User: The target is bacterial dihydrofolate reductase: MILSLIVAMTPSGLIGRDNQIPWHLRRDLRRFRRLTVGKPIIMGRKTFESIGRPLPKRPNIVLTRQAEFTAVAEDGHLHIAHSPAEALALAQAHLDETGEVFVIGGTAVYRAFLPQADRIYLTLVEADMAGDTYFPELIKLDTAVWREHERQSHPPDPQNPYPHHFITYHRHP
The starting nanobody, numbered sequentially, is: QVQLVESGGGLVQAEGSLRLSCLVSGDIFPLSLMGWYRQAPGKQREFVARILFEDNARYADSVRGRFTISKDNSKKTLYLQMGSLQPEDTAVYYCRLLSFRDYWGQGTQVTVSS

Predicted structure:
Amino acid sequence: MILSLIVAMTPSGLIGRDNQIPWHLRRDLRRFRRLTVGKPIIMGRKTFESIGRPLPKRPNIVLTRQAEFTAVAEDGHLHIAHSPAEALALAQAHLDETGEVFVIGGTAVYRAFLPQADRIYLTLVEADMAGDTYFPELIKLDTAVWREHERQSHPPDPQNPYPHHFITYHRHP
Amino acid sequence: QVQLVESGGGLVQAEGSLRLSCLVSGDIFPLSLMGWYRQAPGKQREFVARILFEDNARYADSVRGRFTISKDNSKKTLYLQMGSLQPEDTAVYYCRLLSFRDYWGQGTQVTVSS
């Protein structure tokens, strides 16, 4: 199993505002789909509610402390976990040949899995804005533990109004 | 906490050159966005240049080709090399570091005489 975080944030660590992503980058959405299709995704209840439905063509795992939380996916690819260990057990049962599982947010779920994560897929968005949801742990990422594996920079364009950078970190062996 | 101290400002003749420095006291993280802004008397503060990582620089159109931003992470110093200076470049120049907090220096005066 390869445990990966996938996250978009600003240089200030902003990841959300009013339970939504405060920017729209078509290139980042396409990258997210390409990386996660066919693979288990782990998210918190608030992230699931913000998306509004299970993401298609991949196992969705919602991590919540609410024992009574129930949701039904039309295609049967929705799973509820009540602990990080249960979420990983469910992900293990649905791995593809790559063995990769993605944590897609929010902040509490990122924090729960960061200590055991193997990879971080970061989209750094050059936006100067304020919000209410931050993940500063990625700004303070320990370079003795995490190595930059790949980086690709993109200028703004009509469908991607901010400069943005795709950065992959791997945990040192 | 982080403090930013600018230096290298002064009076210079038109077409002259200056090099501004910004010394950062505190930690600089790899994802921090660093830049220079300026404010002329009676005007709003405006963007001049910014750098991300070691080599990803952007410039305002008014300074492109004349100014160069750079940084030296080992010295915790941000630089602005200003060439072909014009009287319109007269302003207080501010260093900025955008990280989990937004830090600004106190500014350094640049005056370009004709």

Model: All structures and binding effects here are model predictions, with no experiment behind them.

User: What does F29Y+N56D+L98I do to the nanobody?

Model: It is predicted to be tolerated, without gain, so the starting design remains the incumbent. In CDR1, Y29 keeps the contacts with target I139 and K140. In CDR3, I98 touches target S12 as well as P11. In CDR2, D56 hydrogen-bonds to target H165 but approaches the similarly negative E126, so gains and costs may cancel.

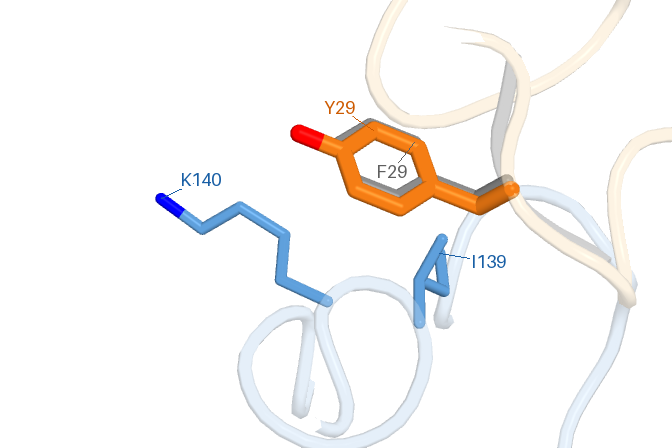
F29Y beside target I139 and K140, with the old side chain gray, the new orange and target residues blue. Here and below, any dashes link polar atoms that lie close in one sampled model; the description keeps to bonds found in a majority of the models.

User: And F53L+E54T+L98I?

Model: This mutant badly underperforms in silico. F53 lies against target L124, R151, H165 and I167, whereas L53 finds no lasting contact here. T54 reaches target R151, but probably cannot make up for the vacated strand surface.

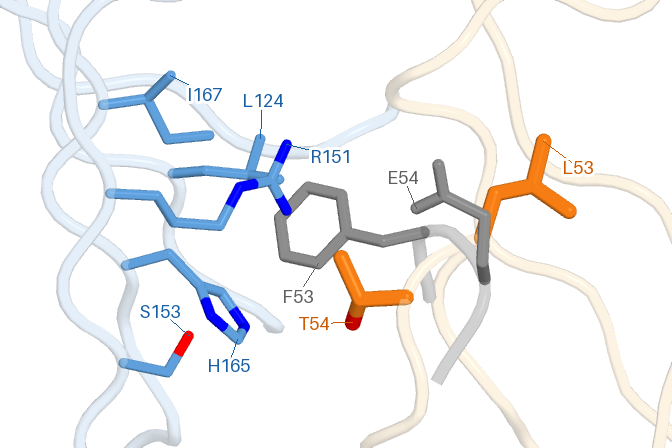
F53L and E54T near target L124, R151, H165 and I167.

User: What about R50L+F53I+F100Q?

Model: It is predicted to be severely damaging, and no reliable binding pose emerges. R50's salt bridge to target E126 and two aromatic rings go together, so no single replacement can be blamed.

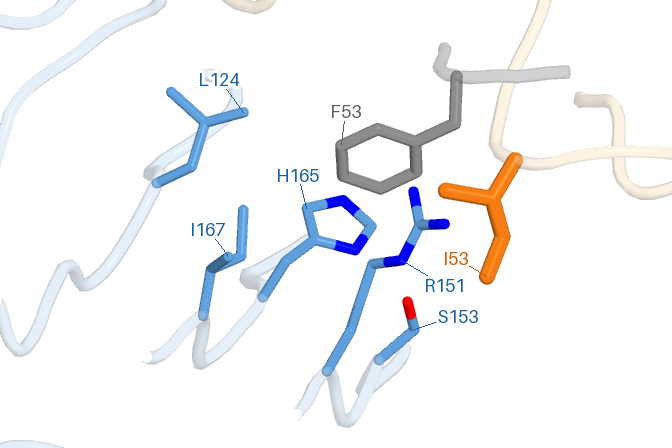
F53I, laid onto the incumbent's pose, near target L124, R151, H165 and I167.

User: How does M34L+A57T+L98I fare?

Model: It outperforms the starting design in silico and becomes the incumbent. Positions 34 and 57 make no consistent target contact before or after. I98 adds target S12 to P11, and binder F100 gains target P136, though binder D102 nears the like-charged target D128. Isoleucine's branching may suit this loop, but the replacements share the credit.

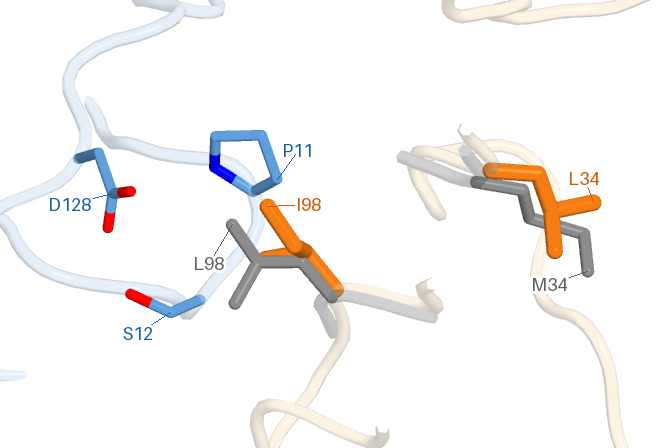
L98I and M34L with target P11, S12 and D128.

User: What happens with N56A+I98L?

Model: The pair is predicted to weaken binding. L98 only grazes target P11 and S12, binder F100 loses target P136, and A56 drops a faint contact with target S153. This fits a preference for I98 without isolating it.

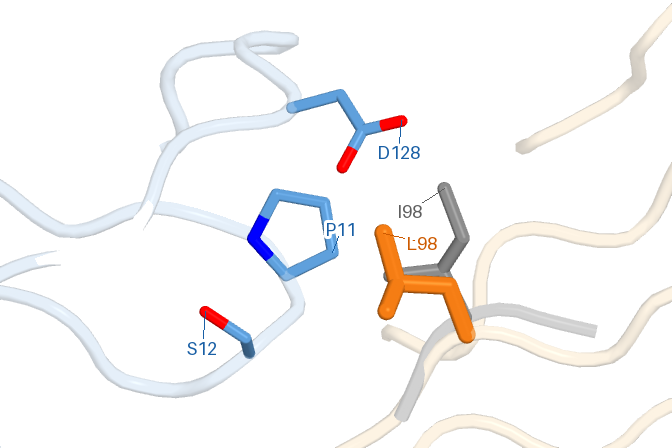
I98L near target P11, S12 and D128.

User: And N56L+S99F?

Model: It underperforms in silico by a wide margin. L56 stays peripheral, while F99, replacing a serine that skims the surface, takes over target I139 and K140 from binder F100. The neighboring rings may compete for one site.

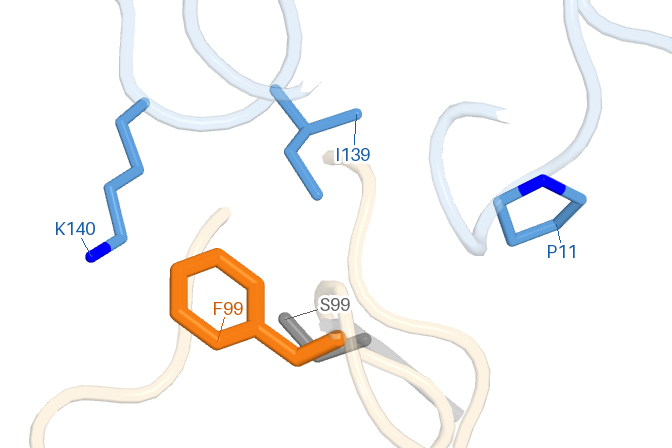
S99F near target P11, I139 and K140.

User: What about F29Y alone?

Model: It is predicted to be advantageous, and Y29 joins the incumbent. Both rings rest on target I139 and K140, so the contacts leave the gain unexplained.

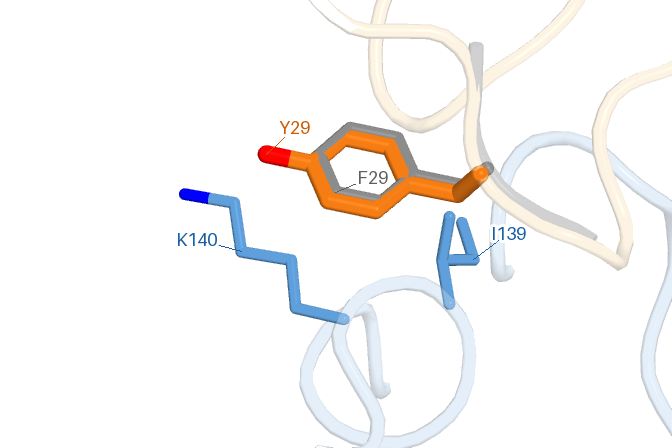
F29Y beside target I139 and K140.

User: What does Y29R+L33F do?

Model: It is predicted to weaken binding sharply, leaving no trustworthy pose. Arginine could be repelled by target K140, or phenylalanine could crowd the spot where L33 meets target P11 and E126.

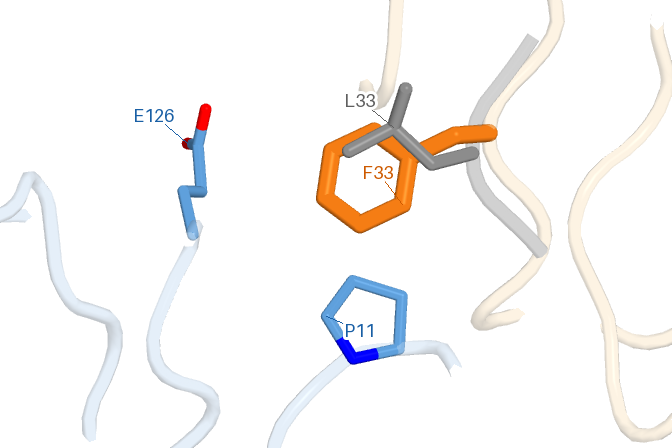
L33F near target P11 and E126.

User: And L33P?

Model: Proline is predicted to be highly damaging, with no dependable pose. It may fall short of target P11 and E126 or distort the binder's backbone.

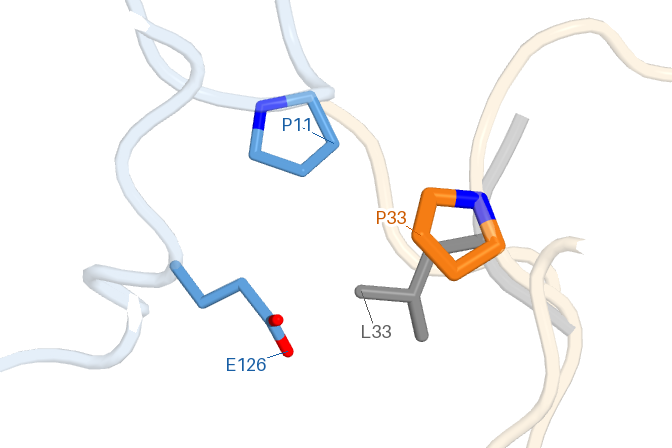
L33P, laid onto the incumbent's pose, near target P11 and E126.

User: How about L52F+F53E?

Model: This mutant strongly underperforms in silico. F52 keeps target L124 and H165 and adds R151. E53 forms a salt bridge with target R151 but gives up L124, H165 and I167. An exposed ion pair probably cannot repay that lost packing.

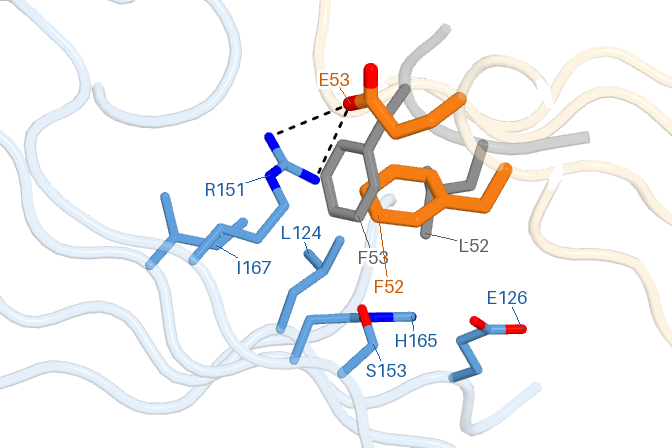
L52F and F53E near target L124, R151, H165 and I167.

User: What about F53I+F100I?

Model: The pair is predicted to weaken binding greatly. I100 holds target I139 and K140 and adds P136, but I53 retains only target R151, and binder I98 loses target P11. Poor coverage of the strands is a plausible cause.

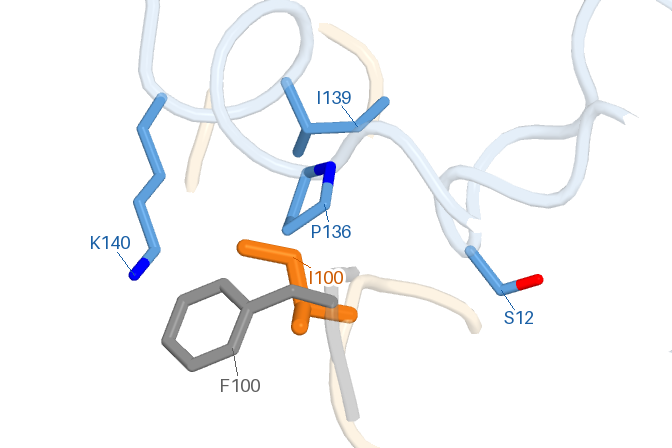
F100I near target P136, I139 and K140.

User: And L31Y+F100V?

Model: It is predicted to be very damaging. Y31 extends beyond leucine's contact with target L122 to L124, I167 and Y169, hydrogen-bonding to the last. However, the smaller V100 loses target K140, and binder R58 leaves target P163. Extra contacts at one position need not mean a better overall fit.

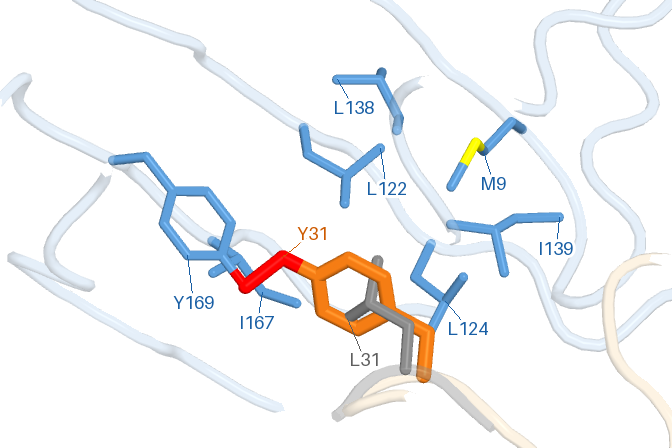
L31Y among target L122, L124, I167 and Y169.

User: What does P30T do?

Model: It underperforms heavily in silico. P30 only brushes target T143; T30 loses that touch, and binder R58 loses target P163. Such small changes hardly explain the result, so proline may matter by stiffening CDR1.

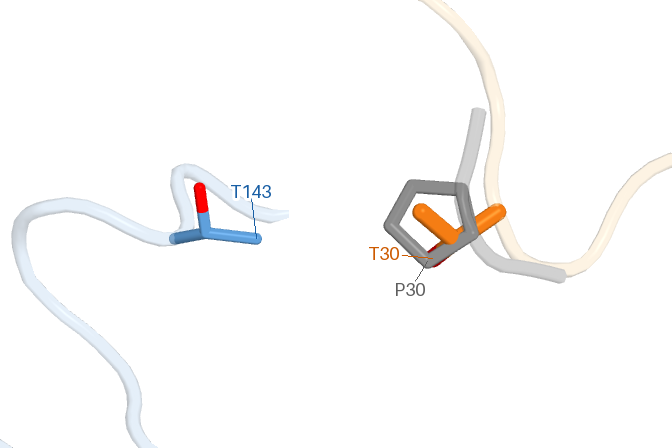
P30T near target T143.

User: How does L33N fare?

Model: A large weakening of binding is predicted, with no credible pose. Asparagine is close to leucine in size but polar, suggesting that the spot beside target P11 needs a nonpolar side chain.

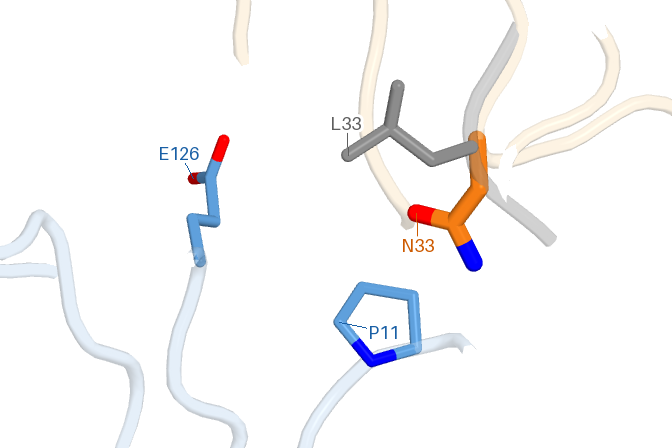
L33N, laid onto the incumbent's pose, near target P11 and E126.

User: And Y29F+P30S?

Model: This mutant drastically underperforms in silico and yields no convincing pose. Earlier designs dock with F29 against target I139 and K140, so losing proline is the likelier cause, in line with P30T.

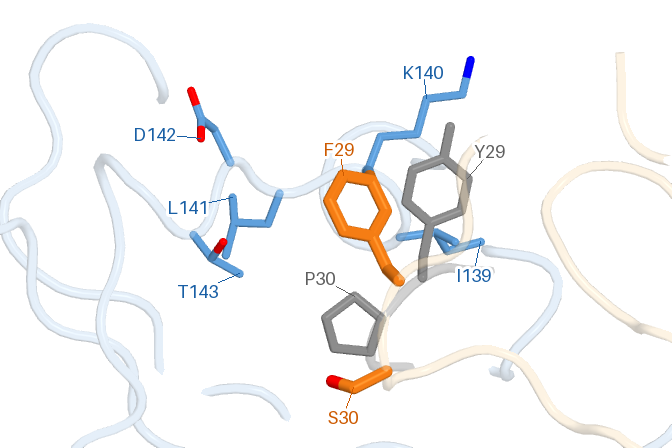
Y29F and P30S near target I139, K140 and T143.

User: What about L52K+F53Q?

Model: It is predicted to be severely damaging, without a settled pose. Polar groups replace the nonpolar pair covering target L124, H165 and I167, and would probably be costly to bury there.

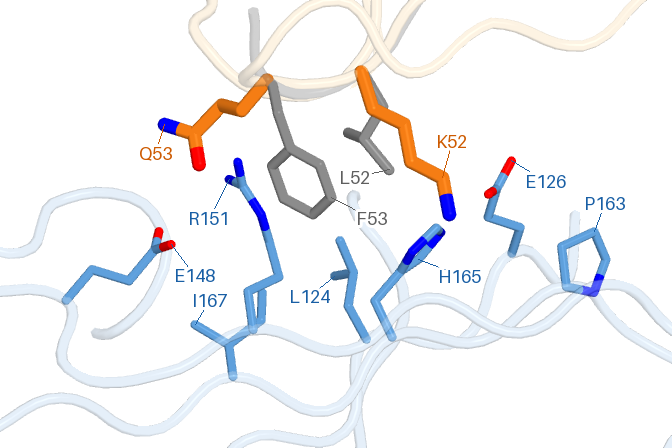
L52K and F53Q, laid onto the incumbent's pose, near target L124, R151, H165 and I167.

User: What does S99W do?

Model: It is predicted to weaken binding substantially. Unlike serine, W99 hydrogen-bonds to the backbone of target I139 and presses on K140. But binder Y29 loses both residues, and binder F53 loses target L124. As with F99, bulk here seems to displace established contacts.

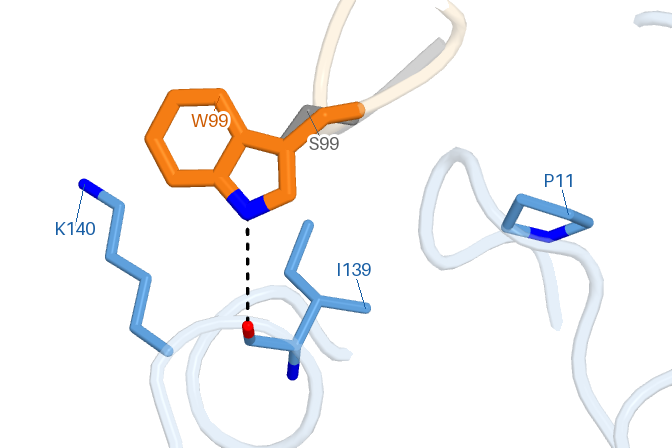
S99W near target P11, I139 and K140.

User: And L52I+F53L?

Model: This mutant outperforms the incumbent in silico and replaces it. I52 keeps target L124 and trades H165 for E126. L53 preserves the contacts with target L124, R151, H165 and I167, and its backbone hydrogen-bonds to R151. F53L fares poorly in the earlier mutant with E54T+L98I, so its value apparently depends on its surroundings, perhaps including I52.

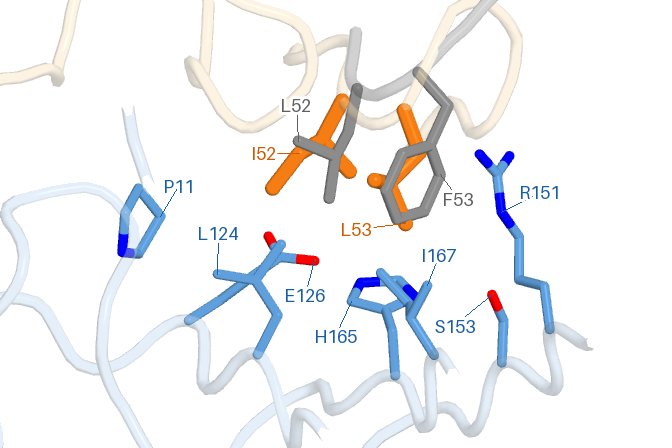
L52I and F53L near target L124, E126, R151, H165 and I167.

User: Which design is best overall, and what does this target want?

Model: The best carries F29Y+M34L+L52I+F53L+A57T+L98I and far outperforms the starting design in silico, with a confidently predicted interface: QVQLVESGGGLVQAEGSLRLSCLVSGDIYPLSLLGWYRQAPGKQREFVARIILEDNTRYADSVRGRFTISKDNSKKTLYLQMGSLQPEDTAVYYCRLISFRDYWGQGTQVTVSS

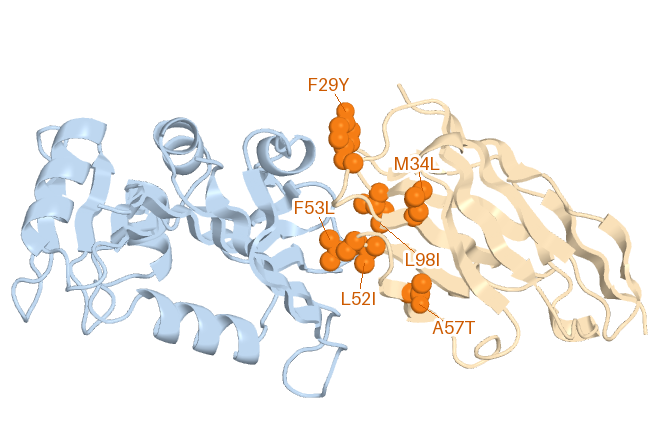
The final complex, with the target pale blue, the binder pale orange and side chains differing from the start as orange spheres.

The predictions favor nonpolar coverage of the target's strands: binder L31 on target L122, and binder I52 and L53 across target L124, H165 and I167. They favor rings at binder 29 and 100 against target I139 and K140, with tyrosine preferred at 29, and aliphatic binder L33 and I98 against target P11. Binder R50 and R96 supply salt bridges to target E126 and D128, though neither is tested alone.

The predictions argue against losing binder P30, bulky rings at 99, proline or asparagine at 33, and charged or polar side chains at 52 and 53. A new hydrogen bond or salt bridge appears worthwhile only when the existing packing survives.